Designing a nanobody against a UPF0033 domain protein

How can a binder cover greasy side chains without stranding the charges and backbone polar groups beside them? That is the problem at this site on a UPF0033 domain-containing protein from unclassified Desulfobacteraceae, where strands bearing isoleucine and valine adjoin lysine, arginine and the start of the chain. All structures and outcomes here come from computation, not measurement.

Target sequence: MLQKNIHHLDIRGAIAPITFLQVNRAFREMKHGEILEIQGDDADTRQDIFQVMNMFHYQIVGIEDRKTFFRICLKKR

Starting nanobody: QVQLQQSGGGLVQAGGSLRLSCAASGRTDDVYIIGWFRQAPGKEREFVGGISLLGDTTTYADSVRGRFTISRDDAKATVYLQMNSLKPEDTAVYYCATGPLYDFDLSKSPYDIWGQGTQVTVSS

Here is the predicted structure of the unmutated complex.
Amino acid sequence: MLQKNIHHLDIRGAIAPITFLQVNRAFREMKHGEILEIQGDDADTRQDIFQVMNMFHYQIVGIEDRKTFFRICLKKR
Amino acid sequence: QVQLQQSGGGLVQAGGSLRLSCAASGRTDDVYIIGWFRQAPGKEREFVGGISLLGDTTTYADSVRGRFTISRDDAKATVYLQMNSLKPEDTAVYYCATGPLYDFDLSKSPYDIWGQGTQVTVSS
């Protein structure tokens, strides 16, 4: 079965701690094997998200990182 | 682990069509992209096209755009490369491959699992 169950979270324009709360809530409510795609607009925000993600078991399955844009796909374990 | 099994190649006249298959087995939930590549004798391997299962997007090399189409059958865990209006310069060994999605650029992703290859020969 190639079909994926993907949740989308767009945090472009958001700042901490709002970004932290949104990512934490979205990922905590997901089921095992589901994927969260996060879109943001700052590389420093991406690094802060990974600090939040230390509380979870996850796998990075897709990543895009530009100067003014990032997109990352996280699979819940 | 994931394995990729290819089929569907062969000999065809210019202007003809072929459909290549890339069937995934094993941990198919760990397949996120499929890229198609080809290598003609004496040439470097080149990207032909690919599909992302993370956003249902496809992309194609300029040399095949409009002639080749990538599709999938999720239940069969299979990705297809439909090749139409074939030319002698399309003659090559075709490979499918999978790996993580990098920069959401299917042509530059680090493909680490490869199918066995299938020969496509287009006669004039």

Numbering runs sequentially along each chain, following no antibody scheme. Target residues are labelled as such, and all others are the binder's. The binding loops CDR1 and CDR2 start out against target Leu2, Lys4 and the neighbouring strands, while CDR3 lies near target Ile63. Each trial is compared with the parent sequence, the best design so far.

1. How do p.Leu54Trp and p.Asp103Lys alter the interaction with the target? Result: The predicted interaction is greatly diminished, and the parent sequence stays. Leu54 in CDR2 sits against target Ile6, Ile35, Val61 and Cys73, while Asp103 in CDR3 forms a salt bridge with target Arg66. The variant has no reliable pose; tryptophan may crowd the hydrophobic patch, or lysine may repel the arginine.

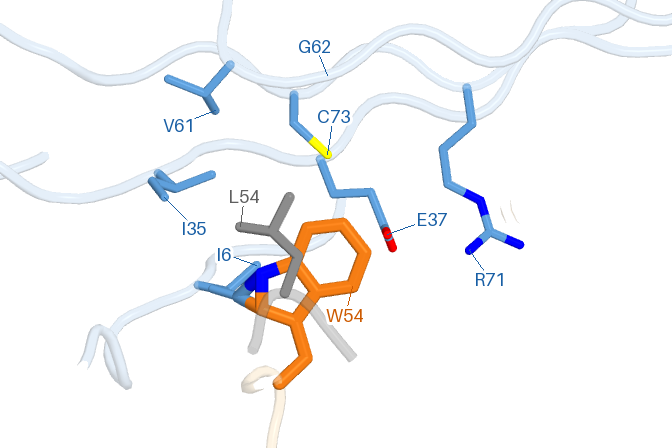
The p.Leu54Trp swap near target Ile6, Ile35, Val61 and Cys73, with the old side chain gray, the new one orange and target residues blue. Throughout, dashed lines are the polar contacts of just the one model drawn; only those that persist from model to model count as bonds in the text.

2. If we make p.Pro100Lys and p.Tyr102Met in CDR3, do we lose affinity? Result: No, predicted affinity rises, and both swaps enter the parent sequence. Tyr102 only grazes target Ile63, whereas Met102 hydrogen-bonds backbone to backbone with target Val61 and Ile63. Lys100, like proline, makes little contact. Leu101 gains packing on target Ile60, Val61 and Gly62, although Asp103 loses its backbone bond and salt bridge. The loop seems to settle differently along the strand, and either swap could be responsible.

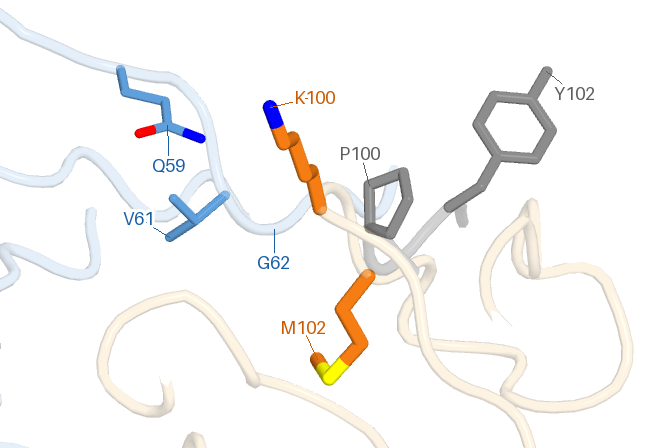
The p.Pro100Lys and p.Tyr102Met swaps beside target Gln59, Val61 and Gly62, with the old binder laid onto the new pose.

3. Would p.Met102Val and p.Phe104Tyr likely compromise the binder's hold? Result: Yes, the modelled hold weakens, so neither is kept. Val102 lacks methionine's backbone pairing, and backbone bonds to target Ile63 return to Leu101 and Asp103. Phe104 lies against target Gly62, Ile63, Glu64, Arg71 and Cys73; of these, tyrosine retains only Glu64 and Arg71. CDR3 appears to slip back toward its earlier arrangement.

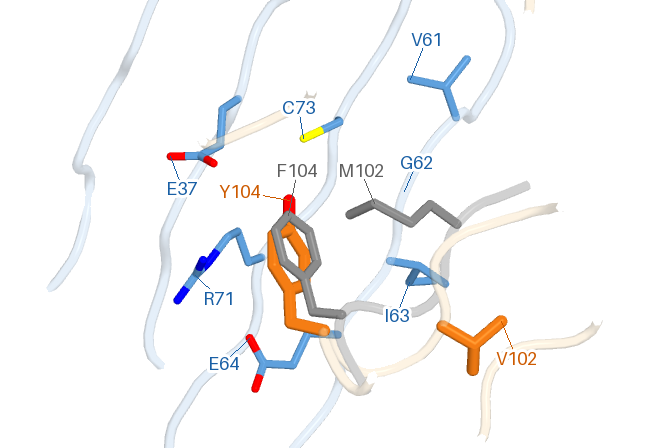
The p.Met102Val and p.Phe104Tyr swaps near target Val61, Ile63, Glu64 and Arg71.

4. What do p.Asp29Thr and p.Asp103Ser do to affinity? Result: They sharply lower predicted affinity and are discarded. Asp29 in CDR1 forms a salt bridge with target Lys75, which neutral threonine cannot replace, while Asp103 only brushes target Ile63. The lost charge pair is a plausible cause, but no dependable pose emerges to check.

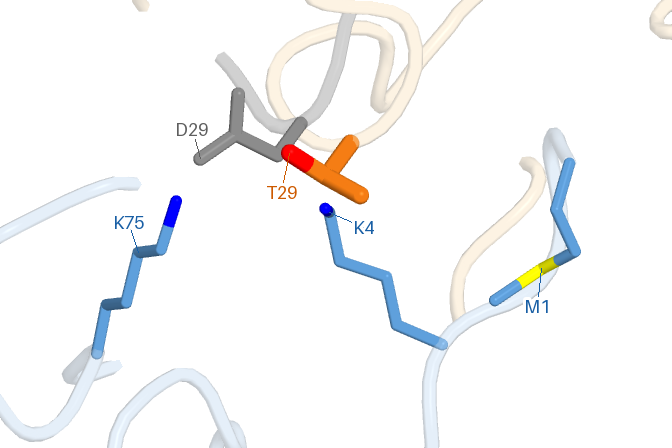
The p.Asp29Thr swap near target Met1, Lys4 and Lys75.

5. Do p.Leu54Ile and p.Leu101Pro make the association less stable? Result: Yes, it is computed to be far less stable, and the parent sequence stands. Isoleucine branches closer to the backbone than leucine and may suit the patch around target Ile6 poorly. Proline could bend CDR3 where Leu101 rests along target Ile60 to Ile63. Without a credible pose, both explanations remain guesses.

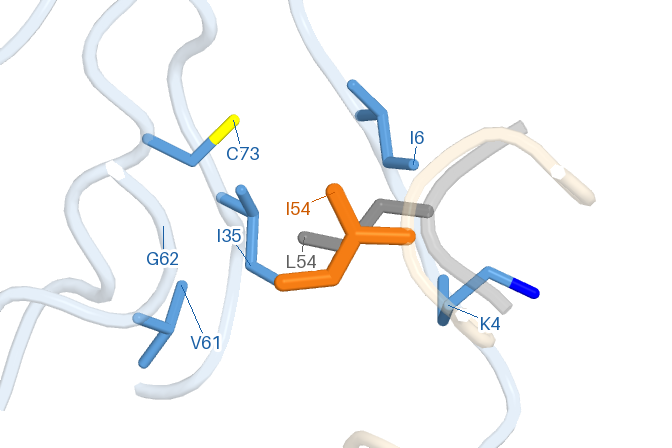
The p.Leu54Ile swap near target Ile6, Ile35, Val61 and Cys73.

6. Are p.Asp103Ala and p.Phe104Leu tolerated without loss of affinity? Result: No, much predicted affinity is lost, and both are dropped. Asp103 contributes little contact, but the Phe104 ring spreads from target Ile63 to Arg71 and Cys73. The smaller leucine may fail to cover that surface, though the variant cannot be placed with confidence.

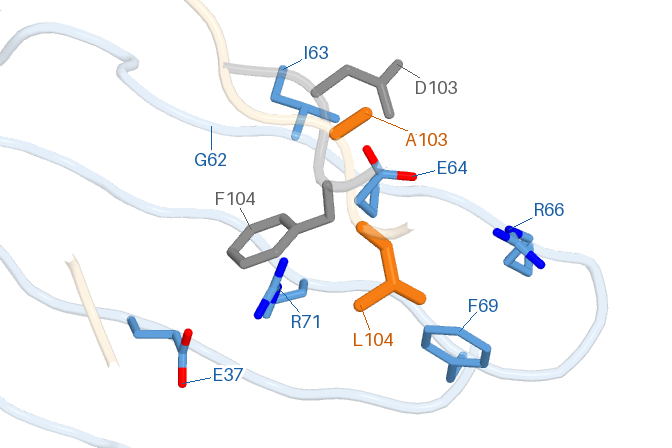
The p.Asp103Ala and p.Phe104Leu swaps near target Ile63, Glu64, Arg66 and Arg71.

7. How do p.Tyr32Lys and p.Leu54Met alter the interaction? Result: The modelled interaction is much diminished, leaving the parent sequence in place. Tyr32 in CDR1 rests on target Lys4, Ile35 and Val61 and hydrogen-bonds to target Lys75. Lysine would bring positive charge near like charges, and flexible methionine may fill leucine's place less snugly. No convincing pose separates these possibilities.

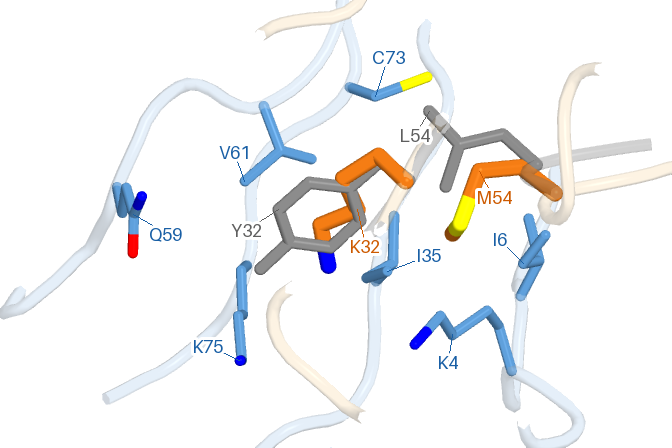
The p.Tyr32Lys and p.Leu54Met swaps near target Lys4, Ile35, Val61 and Lys75, with the variant laid onto the earlier pose.

8. If we make p.Leu53Arg and p.Leu54Glu, do we lose affinity? Result: Yes, predicted affinity falls steeply, and neither is adopted. Leu53 only skims target Lys4 and Ile6, while Leu54 occupies the hydrophobic patch. The variant's pose is unresolved, but burying a carboxylate there would presumably be costly.

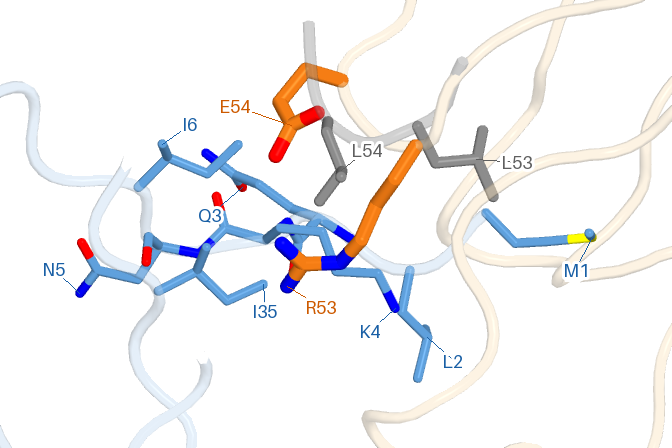
The p.Leu53Arg and p.Leu54Glu swaps near target Leu2, Lys4, Ile6 and Ile35, with the variant laid onto the earlier pose.

9. Would p.Leu101Ile and p.Asp103His likely compromise the hold? Result: Unlikely; the hold is predicted to tighten, and both join the parent sequence. Ile101 keeps leucine's contacts with target Ile60, Val61 and Ile63, giving up Gly62. His103 packs against target Ile63, which aspartate hardly reaches. A ring may cover this hydrophobic side chain better than a carboxylate, though the swaps are not tested apart.

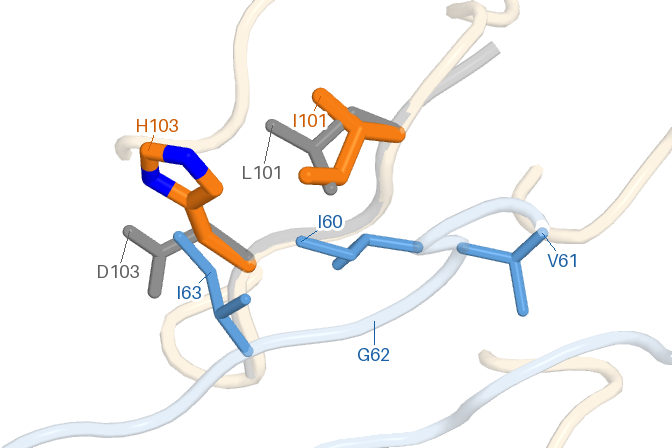
The p.Leu101Ile and p.Asp103His swaps along target Ile60, Val61, Gly62 and Ile63.

10. What do p.Asp29Asn and p.Tyr32Phe do to affinity? Result: They lower computed affinity greatly, so the parent sequence is retained. Asn29 keeps the backbone bond to target Lys4 but loses the salt bridge to target Lys75. Phe32 preserves the ring's packing but lacks the hydroxyl that bonds to that same lysine. Either loss, or their combination, could explain the fall.

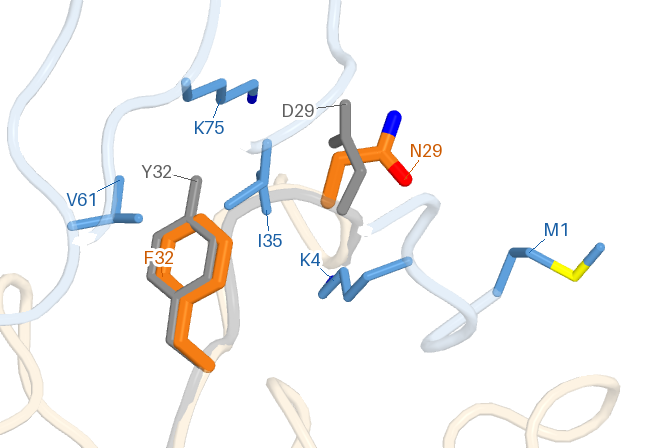
The p.Asp29Asn and p.Tyr32Phe swaps near target Lys4, Ile35, Val61 and Lys75.

11. Do p.Thr28Tyr and p.Phe104Glu make the association less stable? Result: Yes, far less stable in the model, and both are set aside. Tyr28 keeps threonine's hydrogen bonds and adds packing on target Met1 and Leu2. Glu104 bonds to the backbone of target Asp65 but forfeits all the ring's packing, and Asp30 and Tyr32 lose their links to target Lys75. The new contacts apparently cannot compensate.

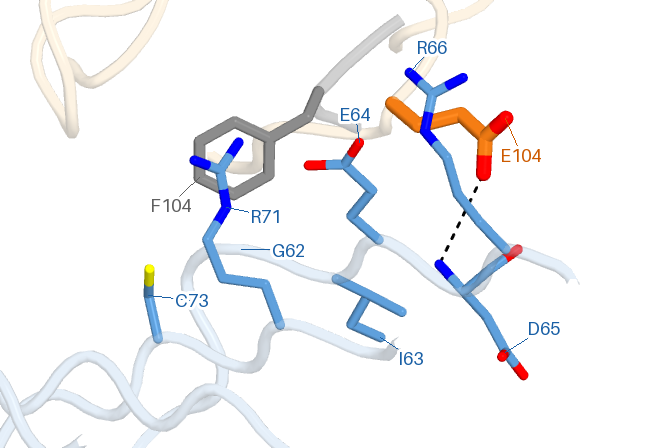
The p.Phe104Glu swap near target Ile63, Glu64, Asp65 and Arg71.

12. Are p.Leu53Glu and p.Lys100Leu tolerated without loss of affinity? Result: No, the predicted loss is large, and neither is carried forward. Glu53 keeps leucine's contact with target Leu2, adds a hydrogen bond to its backbone and reaches target Met1. Leu100 gives up only a faint touch on target Gln59. These contacts do not explain the result.

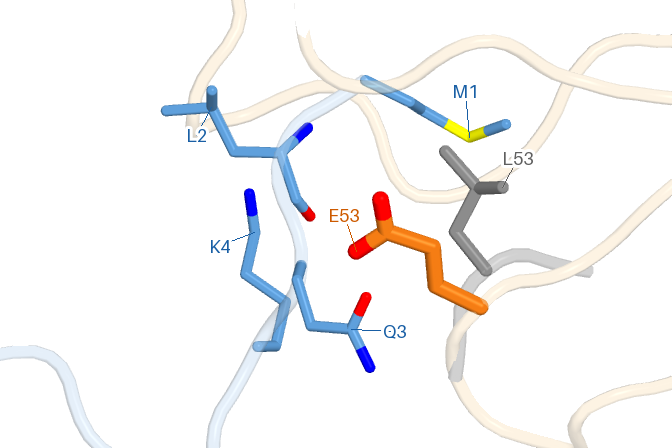
The p.Leu53Glu swap beside target Met1, Leu2, Gln3 and Lys4.

13. How do p.Thr28Trp and p.Ile101Leu alter the interaction? Result: The computed interaction is strongly diminished, and the parent sequence is unchanged. Trp28 leans on target Met1 and Leu2 but loses threonine's bond to the backbone of target Met1. Leu101 trades target Ile63 for Gly62, and Phe104 lifts off target Gly62, Ile63 and Cys73. The cause could lie in either loop.

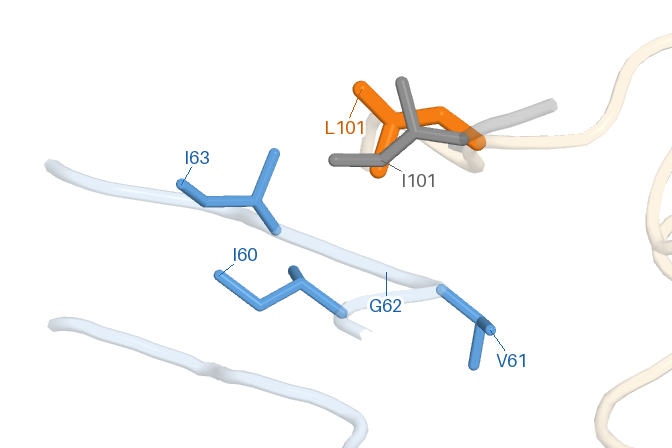
The p.Ile101Leu swap along target Ile60, Val61, Gly62 and Ile63.

14. If we make p.Tyr32Phe and p.Ile33Leu, do we lose affinity? Result: No, we gain predicted affinity, and both pass into the parent sequence. Phe32 again keeps its packing and loses the bond to target Lys75, but Asp29 now retains its salt bridge and adds a backbone bond to that lysine. Neither isoleucine nor leucine at 33 steadily touches the target, so any effect there is probably indirect. The hydroxyl looks dispensable here, which points toward the Asp29 swap as the trouble in trial 10.

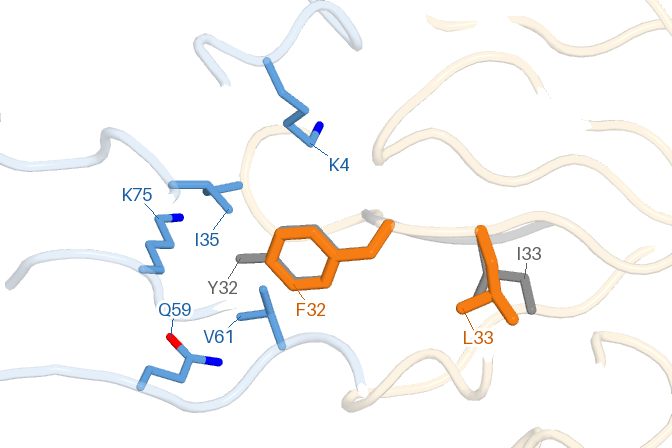
The p.Tyr32Phe and p.Ile33Leu swaps near target Lys4, Ile35, Val61 and Lys75.

15. Would p.Thr28Trp and p.Phe32Val likely compromise the hold? Result: Yes, the modelled hold is much weaker, and both are rejected. Trp28 again exchanges a hydrogen bond for packing on target Met1. Val32 reaches target Val61 but, unlike the ring, misses target Lys4 and Ile35. Asp29 loses its salt bridge, and Val31 and Leu53 leave target Leu2, suggesting that this whole side loosens.

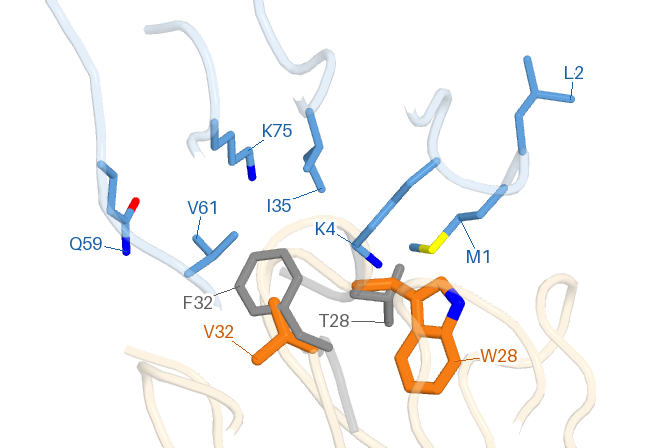
The p.Thr28Trp and p.Phe32Val swaps near target Met1, Lys4, Ile35 and Val61.

16. What do p.Leu54Ile and p.Met102Pro do to affinity? Result: They cut predicted affinity sharply, and the parent sequence remains. Isoleucine again changes the shape presented to target Ile6, Val61 and Cys73. Proline has no amide hydrogen, so it probably disrupts the backbone pairing of Met102 with target Val61 and Ile63. No trustworthy pose is found.

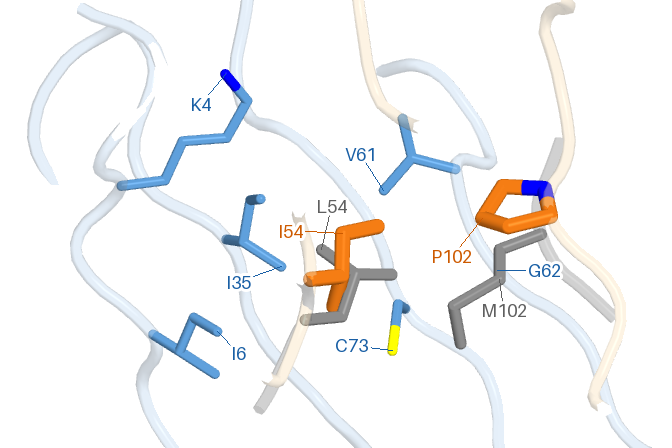
The p.Leu54Ile swap near target Ile6, Val61 and Cys73.

17. Do p.Leu53Asp and p.Gly55Tyr make the association less stable? Result: Yes, predicted stability drops greatly, and neither is kept. Aspartate puts charge where Leu53 meets target Leu2, and tyrosine adds bulk where Gly55 just brushes target Ile6. Either might unsettle CDR2, but the pose is too uncertain to tell.

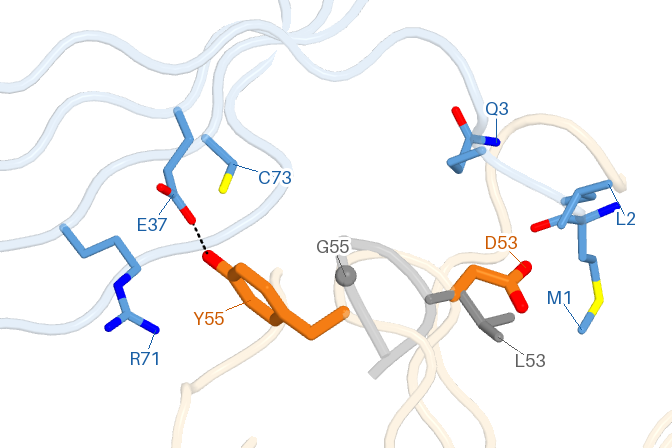
The p.Leu53Asp and p.Gly55Tyr swaps with target Met1, Leu2, Glu37 and Arg71.

18. Are p.Asp29Ser and p.Leu54Ala tolerated without loss of affinity? Result: No, computed affinity falls a long way, and both are discarded. Serine cannot form a salt bridge with target Lys75, and alanine is probably too short to cover target Ile6, Val61 and Cys73. No reliable pose emerges.

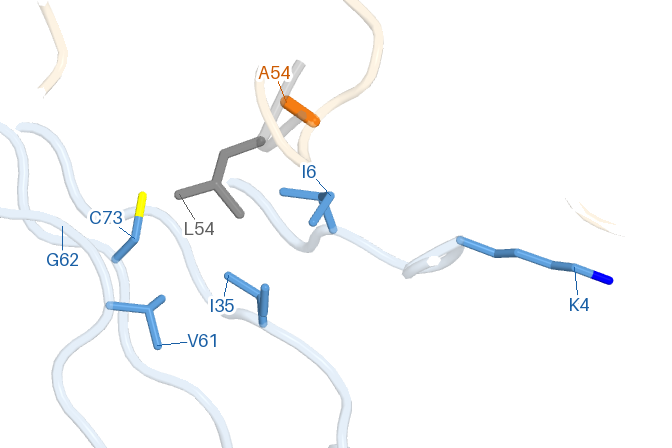
The p.Leu54Ala swap near target Ile6, Val61 and Cys73.

The best design comes from trial 14 and carries p.Tyr32Phe, p.Ile33Leu, p.Pro100Lys, p.Leu101Ile, p.Tyr102Met and p.Asp103His. It is predicted to bind far better than the starting nanobody, with a confidently modelled interface.

Final sequence: QVQLQQSGGGLVQAGGSLRLSCAASGRTDDVFLIGWFRQAPGKEREFVGGISLLGDTTTYADSVRGRFTISRDDAKATVYLQMNSLKPEDTAVYYCATGKIMHFDLSKSPYDIWGQGTQVTVSS

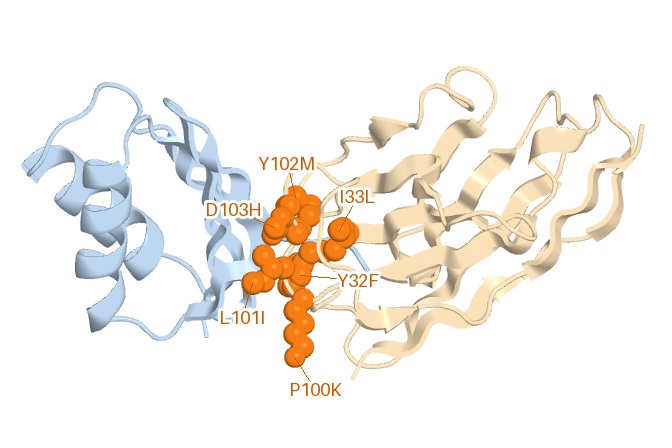
The final complex, with the target pale blue, the binder pale orange and side chains that differ from the start as orange spheres.

What does this target want from a binder? The predictions favor a CDR3 whose backbone pairs with target Val61 and Ile63 through Met102 and Phe104, with Ile101 and His103 against target Ile63 and the Phe104 ring reaching target Arg71 and Cys73. They favor leucine at 54 on the hydrophobic patch, an aromatic ring at 32 over target Lys4, Ile35 and Val61, and acidic residues at 29 and 30 facing target Lys75. Thr28 and Val31 hydrogen-bond to target Lys4, while Val31, Leu53 and framework Asp74 and Ala77 surround target Leu2.

Because swaps come in pairs, individual blame is uncertain. Still, the predictions argue against neutralizing Asp29, replacing Leu54 or Phe104, placing charge at 53, putting a large ring at 28, removing the ring at 32, or introducing proline at 101 or 102.